The target is the chloroplastic ferredoxin-thioredoxin reductase catalytic chain from Pentapetalae.

Target sequence: MNWSCSTATTCGISSSSSCFSCPPKTPSFRSVIRASKVEPSDKSVEIMRKFSEQYARKSGTYFCVDKGVTSVVIKGLADHKDSLGAPLCPCRHYDDKAAEAGQGFWNCPCVPMRERKECHCMLFLTPDNDFAGKDQTISLEEIRETTANM

Starting minibinder: QLKLYDVEIEHKGRIIRRQIPAKSKRMARILGRLAERNLEFDNFDFFRQLFKHLGASLEEVLIDDEKYKSIIQ

The two are predicted to dock like this:
């Protein structure tokens, strides 16, 4: 009876549960060191790049005069899209990123941006902003080029 | 061809004046604004990465062990 959990839980096939016992719960210190170069997927970067171009046009805003700023922020959004399933603003500290991504206030385009055109990451800049460039486009090549040294 | 530029960084109503090595005055002003964002939003890892990408060091701009602690605290 006690081992009868074995069939009700495929994890009781416990060979599989043993496999379960190698979870990534112990954050490998190697993994942390190696993951300093974890990159967002190319697909998510392309999604966030296109979104950023479309929203800049829709909102009448411009990318930063330095496309390096734009590129890093787009990659940060893509990283959060990959890890959280939502494009949570990359420039803020959160006590619980999953909770914030679920609530959506800081998911790009965040509420302050939609309501007041306030982008705290300097991704979407109003024309009167000293740091606003002239562009509403950024290519995938530019993103790769300006972030190649990271 | 980096030059030193005077930049003002505001934090909690106080002005922190720094000389920032940068390629241009505009870049120095961008770095100063990003430093303000770091102080406001408390995401050092993201902004340190951004500074490195821009050829700069957030640590040199914000963290003078003695001055930063006395001004920010």
């Amino acid at each position: 009876m006690n081992w009868s959990c074995s069939t009700a839980t495929t994890c009781g096939i416990s060979s599989s549960s043993s496999c379960f016992s190698c979870p990534p719960k112990t954050p490998s210190f190697r993994s942390v060191i190696r993951a300093s170069k974890v990159e967002p997927s190319d697909k998510s970067v392309e999604i966030m790049r296109k979104f950023s171009e479309q929203y800049a046009r829709k909102s009448g805003t411009y990318f930063c005069v330095d496309k390096g700023v734009t590129s890093v922020v787009i990659k940060g959004l893509a990283d959060h899209k990959d890890s959280l399933g939502a494009p949570l603003c990359p420039c803020r500290h959160y006590d619980d990123k999953a909770a914030e991504a679920g609530q959506g206030f800081w998911n790009c385009p965040c509420v302050p941006m939609r309501e007041r055109k306030e982008c705290h990451c300097m991704l979407f800049l109003t024309p009167d902003n000293d740091f606003a460039g002239k562009d509403q486009t950024i290519s995938l090549e530019e993103i790769r080029e300006t972030t190649a040294n990271m | 061809q980096l030059k030193l530029y005077d930049v003002e960084i505001e934090h909690k109503g106080r002005i922190i004046r720094r000389q920032i090595p940068a390629k241009s005055k505009r870049m120095a002003r961008i770095l100063g604004r990003l430093a303000e964002r770091n102080l406001e939003f408390d995401n050092f890892d993201f902004f340190r990465q951004l500074f490195k990408h821009l050829g700069a060091s957030l640590e040199e701009v914000l963290i003078d062990d003695e001055k930063y602690k006395s001004i920010i605290q």

Every structure and every change in binding described here is a computational prediction, not a measurement.

Problem: Compared with the starting design, does asparagine in place of the binder's Phe41 improve binding?

Solution: Yes, predicted binding improves. In this binder loop, phenylalanine rests against the target's Arg92 and His120 and shares a backbone hydrogen bond with its His93. Asparagine keeps that bond, gives up His120, and adds hydrogen bonds to Arg92 and the backbone of target Cys91. A small amide seems to suit these polar partners better than a ring does. This variant becomes the incumbent, the design to build on and beat.

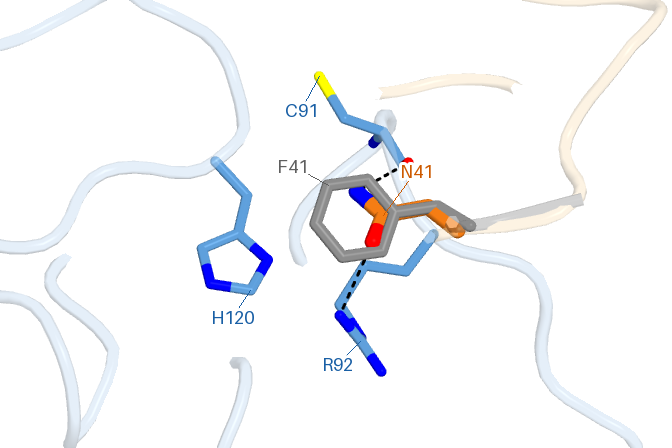
Asparagine (orange) in place of Phe41 (gray), with the target's Cys91, Arg92 and His120 in blue. The close-ups each come from a single predicted structure, whose polar contacts are dashed; only those that persist from model to model count as bonds in the text.

Problem: If we introduce valine in place of Leu34, should we expect the binder to improve?

Solution: No, expect a steep decline. Leu34 reaches from the binder's first helix to the target's Met122, and with valine the complex can no longer be modelled with confidence. Valine is also hydrophobic, but it may be too short to bridge the gap.

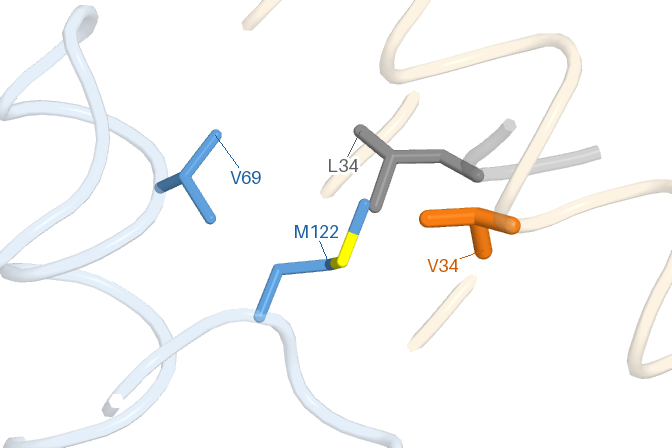
Valine in place of Leu34, with the target's Val69 and Met122.

Problem: How does valine in place of the binder's Met27 affect the bound state?

Solution: The modelled bound state is strongly destabilised. Met27, on the first helix, lies against the target's Asp66, while the valine variant has no reliable placement. Lost reach could be responsible, as could valine's weaker taste for helices.

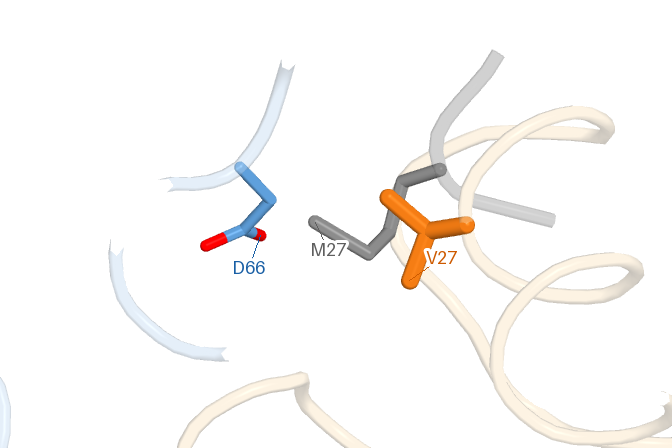
Valine in place of Met27, with the target's Asp66.

Problem: How does methionine in place of the binder's Phe46 look for binding?

Solution: Poor: predicted binding deteriorates sharply. From the second helix, Phe46 nestles among the target's Val72, Val73, Pro90 and Cys91. Methionine leaves the docking uncertain, which suggests that a flexible chain cannot stand in for a broad, rigid ring on this nonpolar patch.

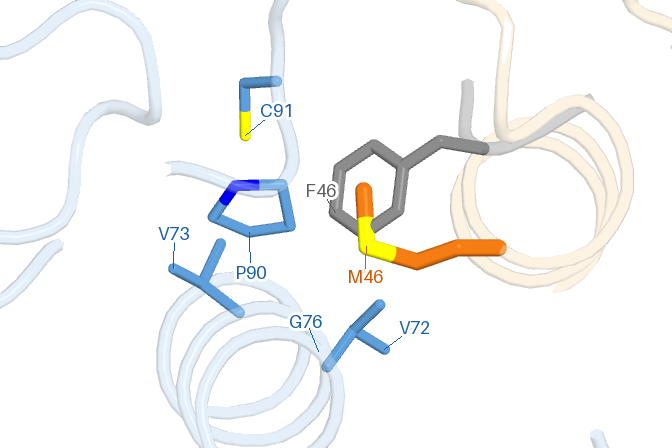
Methionine in place of Phe46, with the target's Val72, Val73, Gly76, Pro90 and Cys91.

Problem: Does valine in place of the binder's His53 improve on the incumbent?

Solution: Yes, computed binding improves greatly. His53, on the second helix, touches the target's Val72, Thr147 and Met150. Valine keeps Val72 and Met150 and trades Thr147 for the target's Gly68. Since glycine has no side chain, a compact hydrophobic group can plausibly settle close to the target helix here. The mutation joins Asn41 in the incumbent.

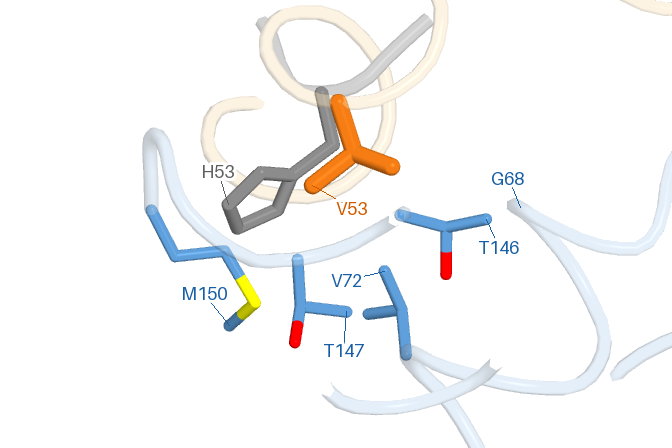
Valine in place of His53, with the target's Gly68, Val72, Thr146, Thr147 and Met150.

Problem: Should we expect a better binder with alanine in place of Leu34?

Solution: No, expect a large decline. Where leucine meets the target's Met122, alanine offers only a methyl group, and no convincing complex emerges. Taken with the valine result, this points to a need for side-chain length at this spot on the first helix.

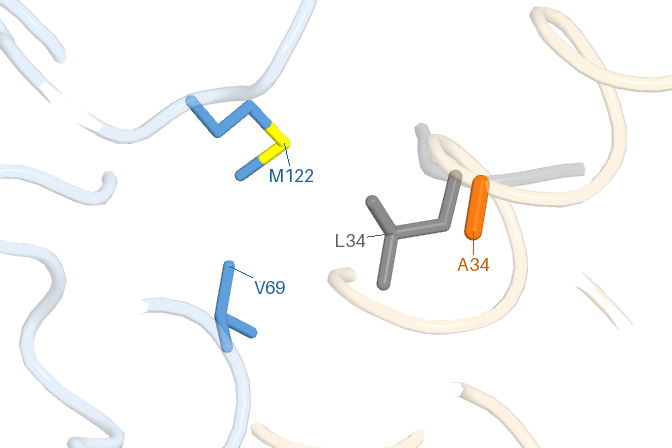
Alanine in place of Leu34, with the target's Val69 and Met122.

Problem: What does phenylalanine in place of the binder's Leu50 do to the bound state?

Solution: It is predicted to be severely destabilised. Leu50, on the second helix, fits against the target's Val69 and Val72. With phenylalanine the binder's position becomes unclear, perhaps because the ring is too bulky for the space between the helices.

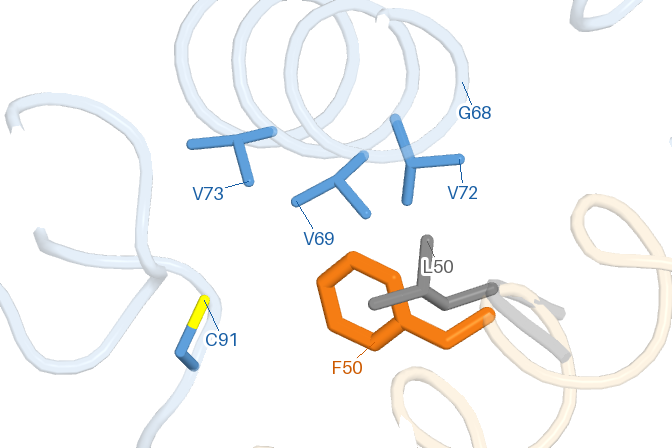
Phenylalanine in place of Leu50, with the target's Gly68, Val69, Val72, Val73 and Cys91.

Problem: How does binding look with serine in place of the binder's Val53?

Solution: Poor, with a large predicted loss. Valine contacts the target's Gly68, Val72 and Met150, whereas serine retains only Met150. Being small is apparently not enough: valine's methyl groups probably supply packing that a polar hydroxyl cannot.

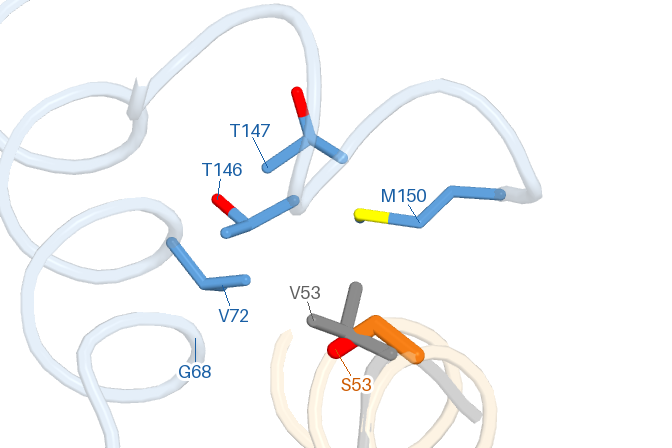
Serine in place of Val53, with the target's Gly68, Val72, Thr146, Thr147 and Met150.

Problem: Does a variant with arginine in place of Val53 bind better than the incumbent?

Solution: No, predicted binding declines steeply. Valine's fit against the target's Gly68, Val72 and Met150 gives way to an arrangement too uncertain to interpret. A long, charged side chain is likely a poor match for this mostly nonpolar spot.

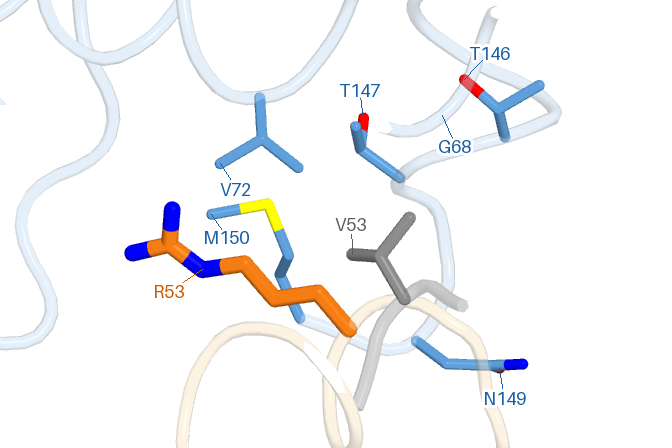
Arginine in place of Val53, laid onto the incumbent's pose, with the target's Gly68, Val72, Thr146, Thr147, Asn149 and Met150.

Problem: If we put serine in place of Leu54, should the binder improve?

Solution: No, expect a major decline. Leu54, on the second helix, covers the target's Gly68 and Val69, and the serine variant cannot be placed reliably. Removing that hydrophobic cover probably loosens the pairing of the binder and target helices.

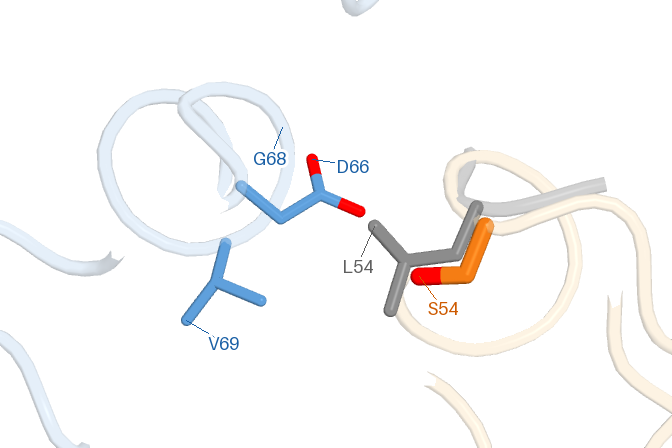
Serine in place of Leu54, with the target's Asp66, Gly68 and Val69.

Problem: How does the bound state respond to glycine in place of the binder's Asp42?

Solution: The modelled bound state is stabilised. In the binder loop, aspartate only grazes the target's His93, and glycine only grazes its Cys91, Arg92 and His93. The larger changes are next door. Binder Asn43 gains a backbone-to-backbone hydrogen bond with Cys91. Binder Asn41 gains a hydrogen bond to the His93 backbone, while losing its bond to the Cys91 backbone and its bonding and packing with Arg92. Glycine's flexibility may let the loop lie more comfortably along the target. Gly42 is carried forward with Asn41 and Val53.

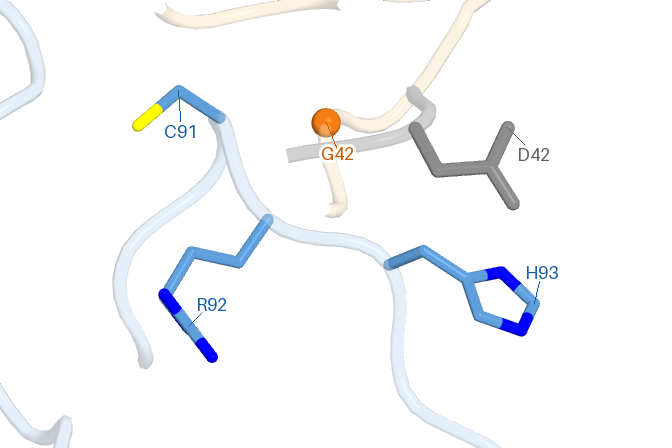
Glycine in place of Asp42, with the target's Cys91, Arg92 and His93.

Problem: How does lysine in place of the binder's Arg33 look for binding?

Solution: Poor: computed binding deteriorates badly. Arg33, on the first helix, lies against the target's Met122 and Phe131. Lysine keeps only Phe131, and the binder docks differently. Both residues are positive, so arginine's reach and flat guanidinium group probably provide something that charge alone does not.

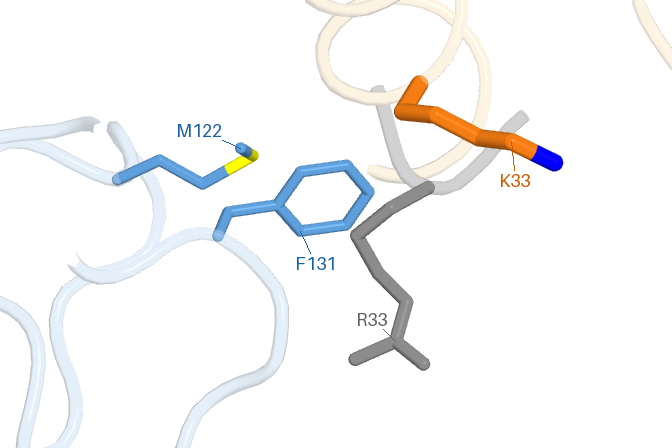
Lysine in place of Arg33, with the target's Met122 and Phe131.

Problem: Against the incumbent, does threonine in place of the binder's Gly42 improve binding?

Solution: No, predicted binding falls sharply. Like glycine, threonine hardly meets the target, just brushing its Cys91 and His93. Elsewhere, binder Leu34 and Asn41 pick up target Cys121 and Arg92 respectively, binder Asn38 hydrogen-bonds to the target's His120 backbone, and binder Met27 loses target Asp66. These shifts do not explain the drop, though a branched residue might strain the loop.

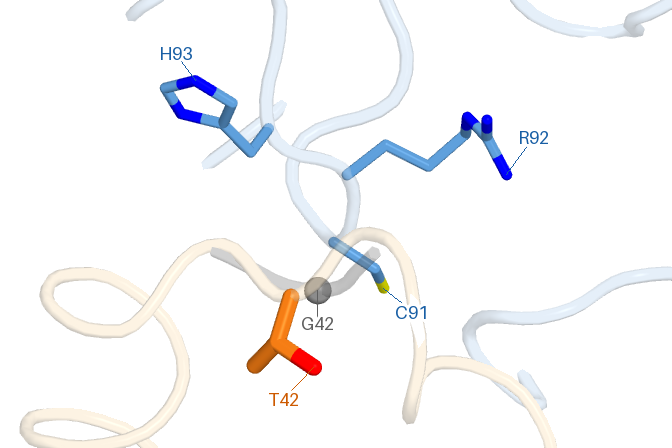
Threonine in place of Gly42, with the target's Cys91, Arg92 and His93.

Problem: Would we expect glutamate in place of Phe47 to improve the binder?

Solution: No, expect a severe decline. Phe47, on the second helix, leans on the target's Cys91, and glutamate yields no trustworthy complex. The likely cost is replacing a nonpolar ring with a charge that prefers to stay in water.

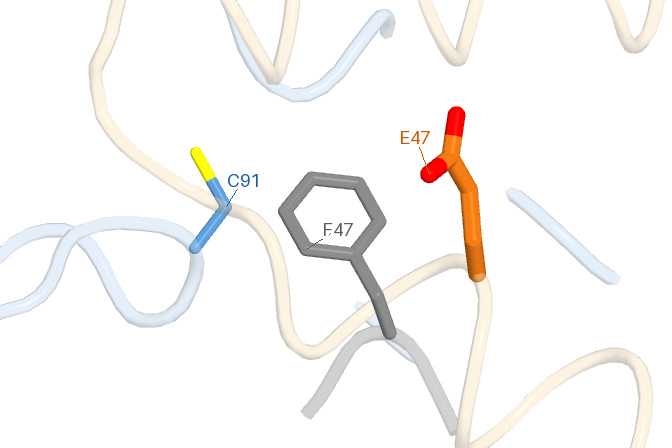
Glutamate in place of Phe47, laid onto the incumbent's pose, with the target's Cys91.

Problem: What is the impact on the bound state of tyrosine in place of the binder's Asn43?

Solution: It is greatly destabilised in the prediction. In the loop, Asn43 touches the target's Arg92 and pairs backbones with its Cys91. Tyrosine loses that pairing but spreads across target Pro90 through His93 and hydrogen-bonds to target Lys97. Binder Asn41 regains its earlier Cys91 bond and Arg92 interactions, dropping its newer bond to the His93 backbone. The contacts give no clear reason for so large a loss, though the backbone pairing may matter more than the added packing.

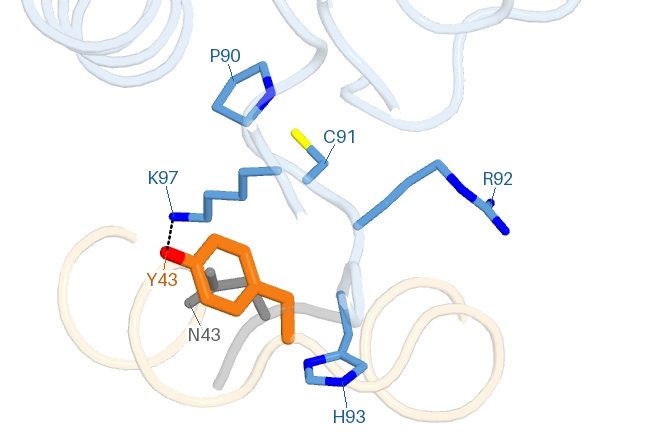
Tyrosine in place of Asn43, with the target's Pro90, Cys91, Arg92, His93 and Lys97.

Problem: How does binding look with leucine in place of the binder's Gly42?

Solution: Poor: predicted binding is much weaker. Leucine only skims the target's Cys91 and His93, as glycine does. Binder Leu34 gains target Cys121, and binder Asn38 and Asn43 bond to the backbones of target His120 and Pro90 respectively, while binder Asn41 loses a bond to the His93 backbone. With aspartate, threonine and leucine all trailing glycine, backbone freedom seems the likeliest explanation.

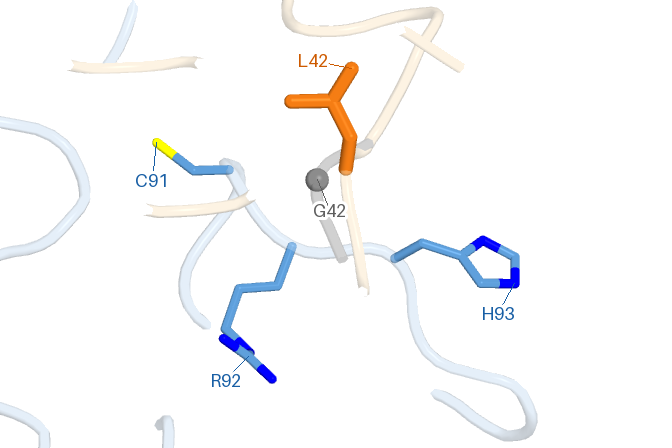
Leucine in place of Gly42, with the target's Cys91, Arg92 and His93.

The best variant of the series carries asparagine in place of Phe41, glycine in place of Asp42 and valine in place of His53. It is predicted to bind far better than the start, with a confidently modelled interface.

Final sequence: QLKLYDVEIEHKGRIIRRQIPAKSKRMARILGRLAERNLENGNFDFFRQLFKVLGASLEEVLIDDEKYKSIIQ

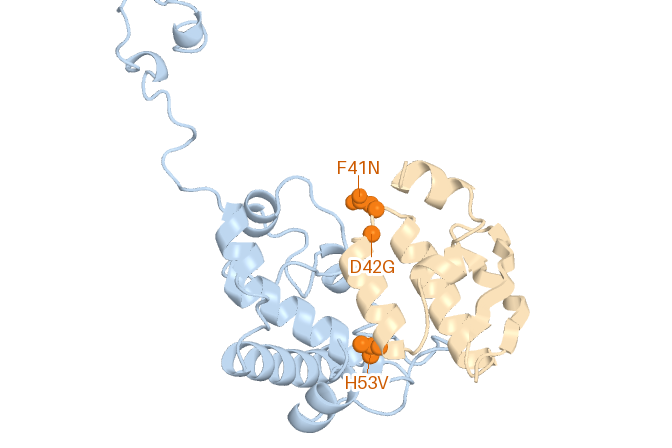
The final complex, with the target in pale blue, the binder in pale orange and the side chains that differ from the start as orange spheres.

So what does this target want? On the binder's first helix, the predictions favor long side chains: Met27 against target Asp66, Arg33 across target Met122 and Phe131, and Leu34 on Met122. Shorter replacements fare much worse, even chemically similar ones. Binder Arg29 also forms a salt bridge with target Asp130, though no variant tests it.

In the binder loop, they favor Asn41 and Asn43 hydrogen-bonding to the target backbone at His93 and Cys91, with a flexible Gly42 between them. Aromatic rings at 41 or 43, and every side chain tried at 42, rank lower.

On the second helix, they favor hydrophobic residues sized to the surface formed by the target's Gly68, Val69, Val72, Val73, Pro90, Cys91 and Met150. That means phenylalanine at 46 and 47, leucine at 50 and 54, and a compact valine at 53. They argue against polar or charged residues at 47, 53 and 54, against trading the ring at 46 for a flexible chain, and against extra bulk at 50.